A glutamate sits on one of the target's beta strands, with a valine and a pair of arginines among its neighbors on the surface. It belongs to a DUF2218 domain-containing protein from Rhodocyclales, possibly one domain of the full protein, and the binder designed against it was a nanobody. Every structure and every effect on binding described here was computed, and none was measured.

Target sequence: MIQLQTRFAAAEPGKMILKLCKHFRHKVPTVFDATRGEVDFQPGRCVLSAEVDAVHVYIEGADNKEIGRMQYVLDDHVRRFLRASTLVLHWSEAQADTTAPRA

Starting nanobody: EVQLVESGGGLVQAGGSLRLSCAASGSISSNNFMGWYRQAPGKQRVVVASITSSGSTMYSNSVKGRFTISRDNAKNTVYLQMNSLKPEDTAVYYCWLWQRPGRNYWGQGTQVTVSS

Residues are numbered sequentially along each chain, without an antibody numbering scheme. In the starting model that glutamate, E38, accepted hydrogen bonds from the binder's Y37 and S50, while the binder's CDR3 loop reached toward target S49 and H56. A script chose the substitutions, and each variant was compared with its parent sequence, the best design up to that point.

## F33N

F33N in CDR1 was strongly disfavored by the calculation. The binder's phenylalanine had rested against target V31, F32, R36, G37 and E38, and with asparagine there the model could no longer place the nanobody reliably. A broad, nonpolar ring can cover a valine and the carbon stems of charged side chains. A small polar amide probably left too much of that surface uncovered.

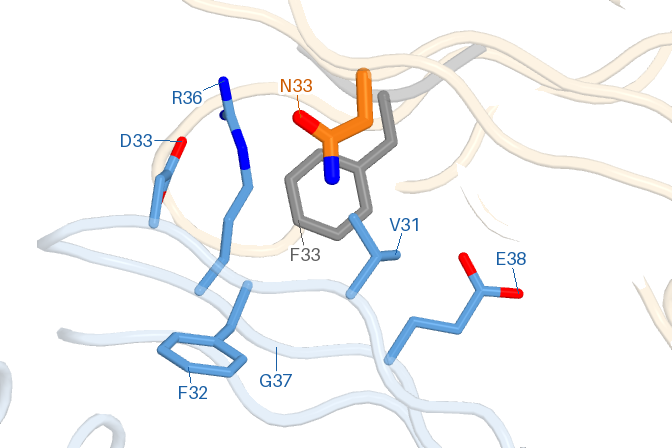
F33N, with the old side chain in gray, the new one in orange, and target residues including V31, F32, R36 and E38 in blue. Throughout, dashed lines are the polar contacts of just the one model drawn; the description keeps to bonds found in a majority of the models.

## M58V and W96D

Combining M58V in CDR2 with W96D in CDR3 had a large negative predicted effect. The binder's M58 had stretched across target P29, T30, V31 and E38, and its W96 had also touched E38. The variant gave no dependable bound structure. Valine lacks methionine's reach, and aspartate would bring a negative charge toward a glutamate, so either change could have been responsible.

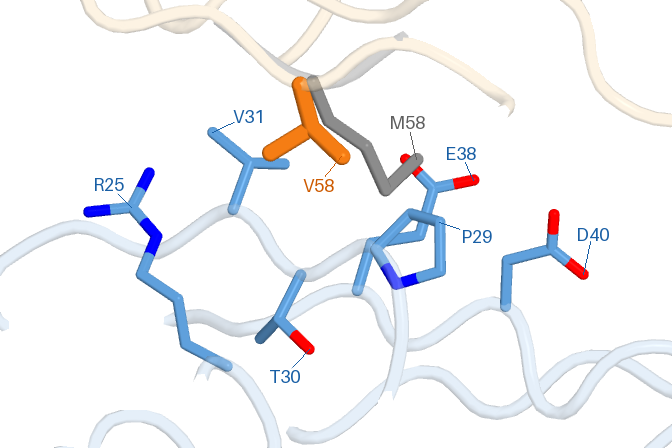
M58V near target P29, T30, V31 and E38, with the variant laid onto the parent's pose.

## F33E and Y59V

With F33E and Y59V, the latter in CDR2, the nanobody was expected to be a much weaker binder. Its position on the target became uncertain. The binder's Y59 had only grazed target P29, so suspicion fell more on F33E, which swapped a well-placed ring for an acid beside target E38. The two effects were not separated.

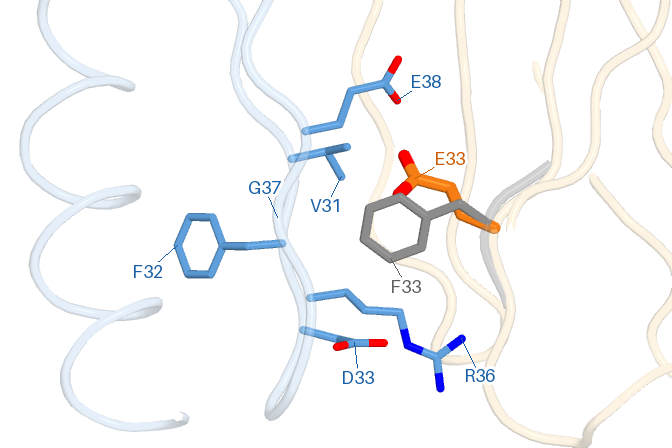
F33E beside target V31, F32, R36 and E38, overlaid on the parent's pose.

## S50K and Y105F

S50K in CDR2 and Y105F in CDR3 were together predicted to impair binding severely. The binder's S50 had donated a hydrogen bond to target E38, whereas Y105 had no consistent contact. Lysine might seem a natural partner for glutamate, yet no convincing complex emerged. Its long chain may not have fitted where a serine already reached the acid, though Y105F could also have contributed.

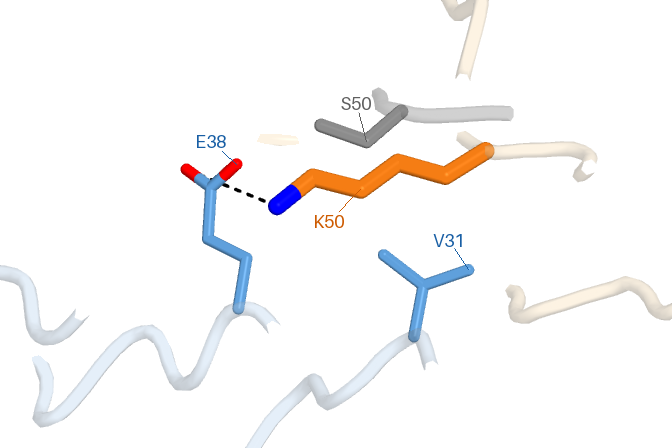
S50K with target V31 and E38.

## F33Y and P101N

The calculation strongly disfavored F33Y paired with P101N in CDR3. Neither new residue could be located with confidence against the target. Tyrosine keeps the binder's ring at position 33 but adds a hydroxyl that needs room and a partner. The binder's P101 had leaned on target S49 and H56, and replacing it may also have loosened the loop. This pair could not show whether tyrosine alone would be tolerated.

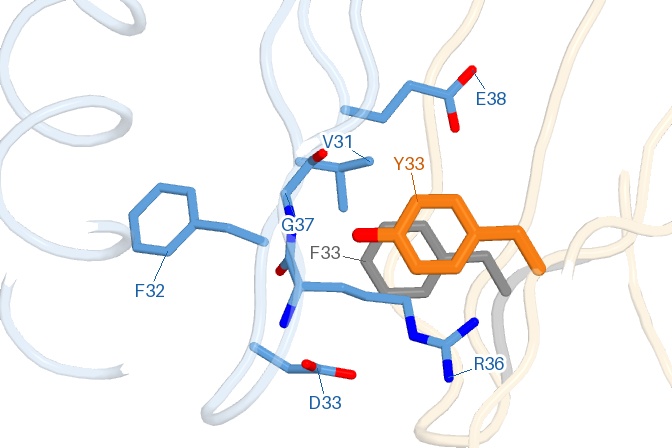
F33Y among target V31, F32, R36 and E38.

## F33K and Y105D

F33K with Y105D was predicted to destabilize the complex greatly. No trustworthy binding arrangement remained. Lysine offered a possible partner for target E38, but it gave up the flat ring and would lie near the like-charged target R36. Binder position 105 had no regular contact to lose, so any effect of the aspartate may have been indirect.

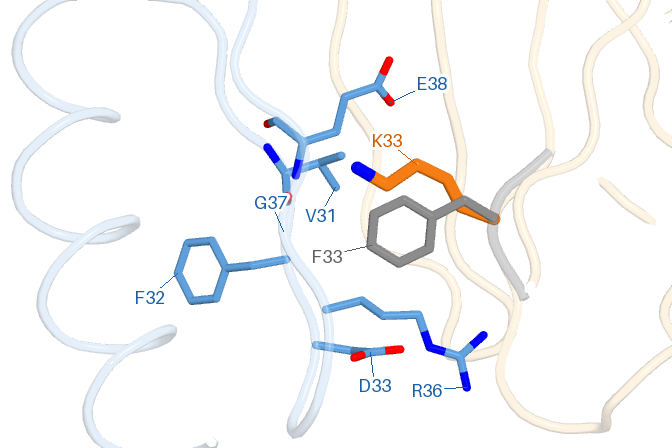
F33K near target V31, R36 and E38, superposed on the parent's pose.

## F33T and N104Y

For F33T together with N104Y in CDR3, the predicted effect was sharply negative. The model failed to settle on an interface. Threonine is probably too short to span the patch that the binder's F33 had covered, and N104Y removed an amide that had hydrogen-bonded to target D97. Both losses could have mattered.

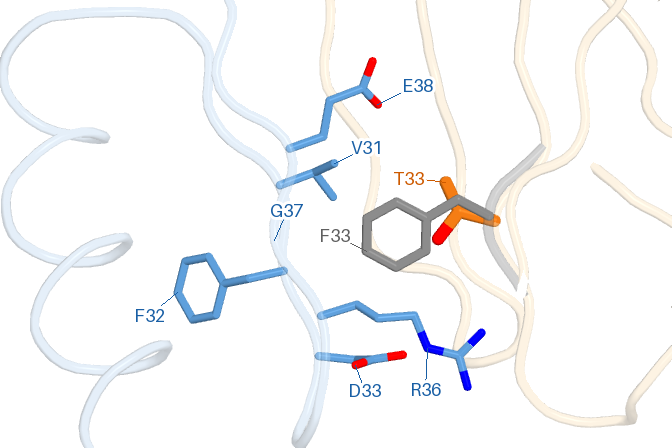
F33T facing target V31, F32, R36 and E38, shown on the parent's pose.

## S56D and T57S

S56D and T57S, neighbors in CDR2, were predicted to improve binding. The binder's S56 had only skimmed target V31 and F32. Aspartate in its place formed a salt bridge with target R25 and sat more firmly against V31. Binder position 57 kept its faint contact with target R25, T30 and V31. The new charge pair was a plausible source of the gain, although the substitutions were not tested separately. Both entered the parent sequence.

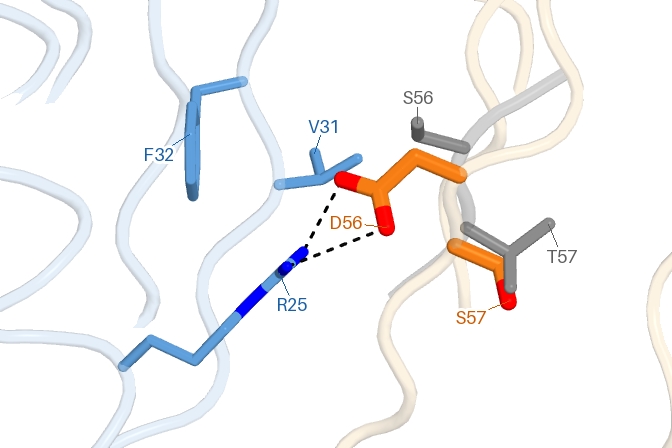
S56D and T57S with target R25, V31 and F32.

## G102R

G102R in CDR3 was favored by the calculation. The glycine had hardly reached target D97. The arginine lay along target S49 and H56, hydrogen-bonded to H56 and formed a salt bridge with target E51. Its long stem and charged tip suited this mixed surface, apparently enough to outweigh the nearby positive charge of target R7.

The nanobody also moved on the target. Its W96 gained contact with target R36, and its W98 and R100 with target T35. In exchange, hydrogen bonds from the binder's N31 backbone to target R36 and from its Y37 to target E38 disappeared, as did F33's contact with target G37. The gain may therefore have reflected the whole rearrangement. G102R was carried forward.

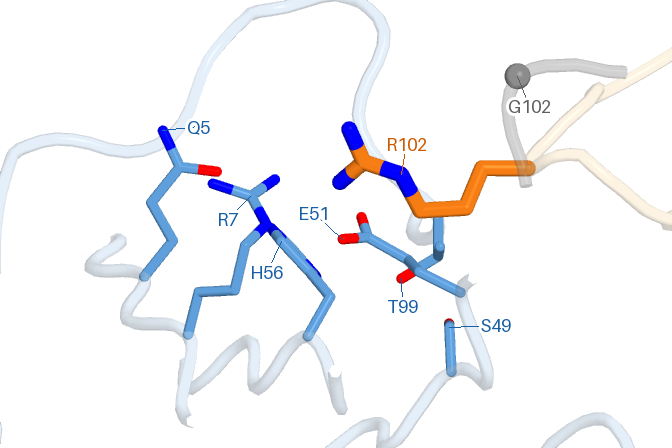
G102R near target R7, S49, E51 and H56, with the old binder laid onto the new pose.

## D56I and R102G

The variant carrying D56I and R102G was expected to bind far more weakly. It removed the binder's salt bridges to target R25 and E51 at once, and no reliable complex was found. An earlier parent sequence had managed with glycine at 102 and differed from this variant only at 56, which suggests that the bulky, branched isoleucine was a liability of its own.

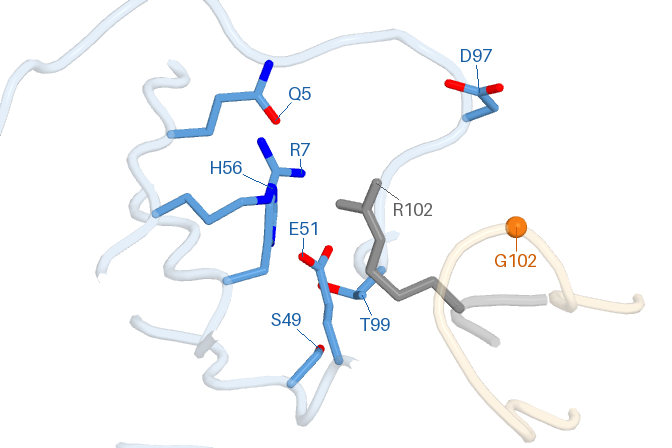
R102G near target R7, S49, E51 and H56, with the variant placed on the parent's pose.

## F33K and T52Y

The predicted effect of F33K plus T52Y in CDR2 was strongly negative. The binder's F33 had still been covering target V31, F32, R36 and E38, with T52 just brushing V31 and F32. Afterward the binding mode was unresolved. A tyrosine nearby evidently did not make up for the missing ring, and it may have added crowding.

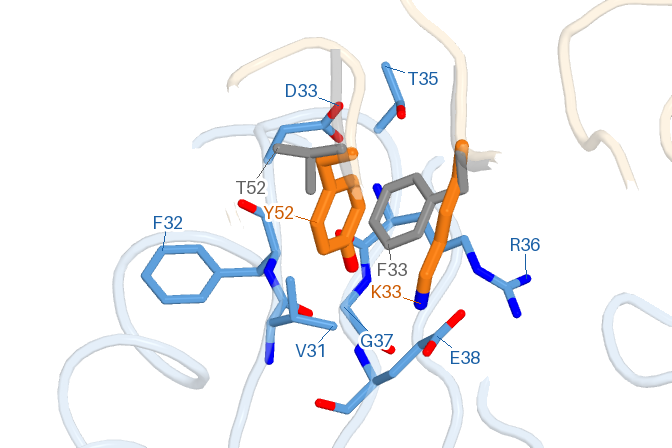
F33K and T52Y around target V31, F32, R36 and E38, overlaid on the parent's pose.

## F33E and M58S

F33E combined with M58S was predicted to weaken the complex drastically. In the parent sequence, the binder's M58 extended over target P29, T30, V31, E38 and D40, sharing V31 and E38 with F33. Making both positions polar probably stripped much of the nonpolar cover from this patch, and the model found no credible fit.

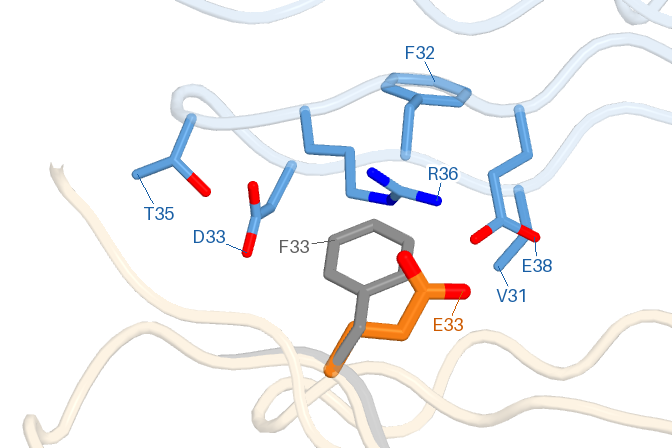
F33E by target V31, F32, R36 and E38, superposed on the parent's pose.

## S57A

S57A alone was heavily disfavored by the calculation. The binder's serine had made only a glancing contact with target V31, yet alanine left the whole placement in doubt. The contacts did not explain this. The hydroxyl, shared by the original threonine, may have helped shape CDR2.

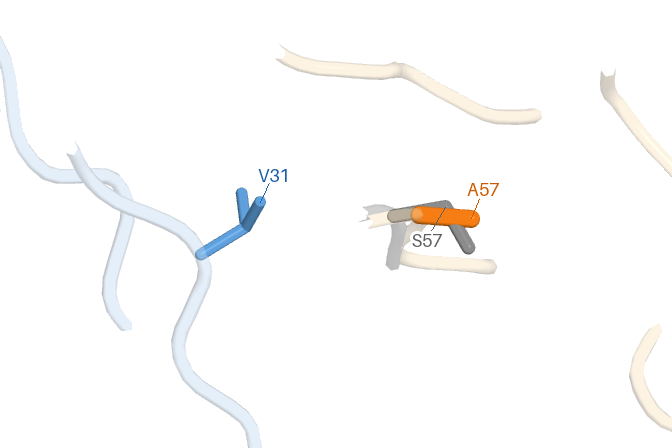
S57A and target V31, shown on the parent's pose.

## S50Y

S50Y was predicted to impair binding greatly. The binder lost the serine that had hydrogen-bonded to target E38, and its docking became unreliable. Tyrosine also carries a hydroxyl, but much farther from the backbone. Taken with the earlier lysine variant, this suggested that the position had room only for a small side chain.

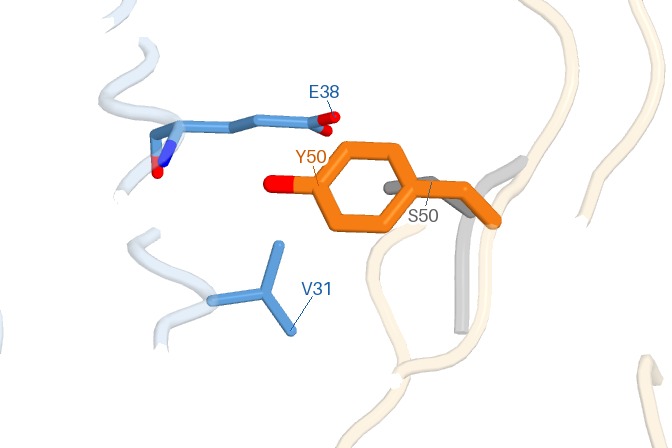
S50Y beside target V31 and E38.

## D56S and R100Y

D56S with R100Y in CDR3 was predicted to stabilize the complex. The binder's R100 had contacted only target T35, while the tyrosine spread across target T35, A50 and E51, plausibly because a flat ring covered that surface better. Restoring serine at binder position 56 kept the contact with target V31 but gave up the salt bridge to target R25, so that bridge was dispensable in this setting.

Elsewhere, the binder's T52 settled against target V31, its framework K64 formed a salt bridge with target D40, and its R102 drew closer along target E51. Its Y37 lost a hydrogen bond to target R45. Neither substitution could be credited alone, and both were kept.

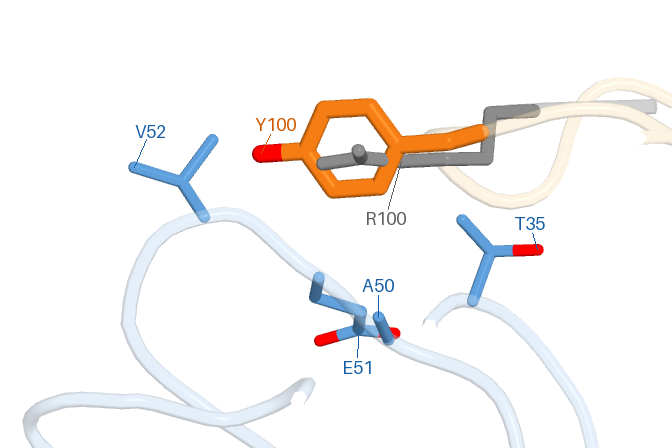
R100Y with target T35, A50, E51 and V52.

## R102G

R102G on its own had a large negative predicted effect. The binder's arginine had been engaging target S49, E51 and H56. Glycine held no lasting contact, and the nanobody slid into a different position. This mirrored the earlier gain from G102R and supported a direct role for the side chain. The parent sequence was retained.

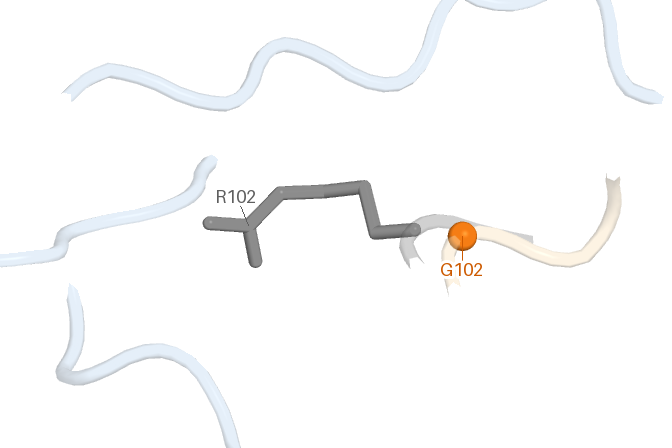
R102G, with the old binder laid onto the new pose and no target residue close enough to be drawn.

## The resulting design

The best design was the variant made by D56S and R100Y, which differed from the start by T57S, R100Y and G102R. It was expected to be a much stronger binder than the starting nanobody, and its interface was modeled with confidence.

Final nanobody: EVQLVESGGGLVQAGGSLRLSCAASGSISSNNFMGWYRQAPGKQRVVVASITSSGSSMYSNSVKGRFTISRDNAKNTVYLQMNSLKPEDTAVYYCWLWQYPRRNYWGQGTQVTVSS

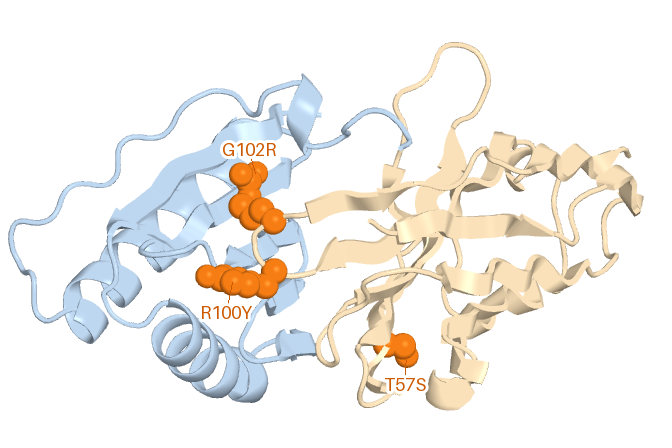
The final complex, with the target in pale blue, the binder in pale orange, and the side chains that differ from the start as orange spheres.

## What the predictions favor

Around target V31 and E38, the predictions favored nonpolar cover from the binder's F33 and M58, with a small hydrogen-bond donor, S50, serving the glutamate. In CDR3 they favored an arginine at 102 that reached target E51 and H56, and aromatic residues nearby: W96 against target R36, W98 against T35, R36 and S49, and Y100 against T35, A50 and E51. The evidence was most direct for F33, S50 and R102, each of which was changed alone.

The calculations argued against polar or charged replacements at binder position 33, bulk at 50, alanine at 57 and glycine at 102. Shortening M58 and putting isoleucine at 56 also looked unfavorable, though both were tried only alongside other changes. Serine or aspartate could serve at 56. Above all, the predictions favored keeping the close fit around target V31 and E38 while extending CDR3's reach toward target E51.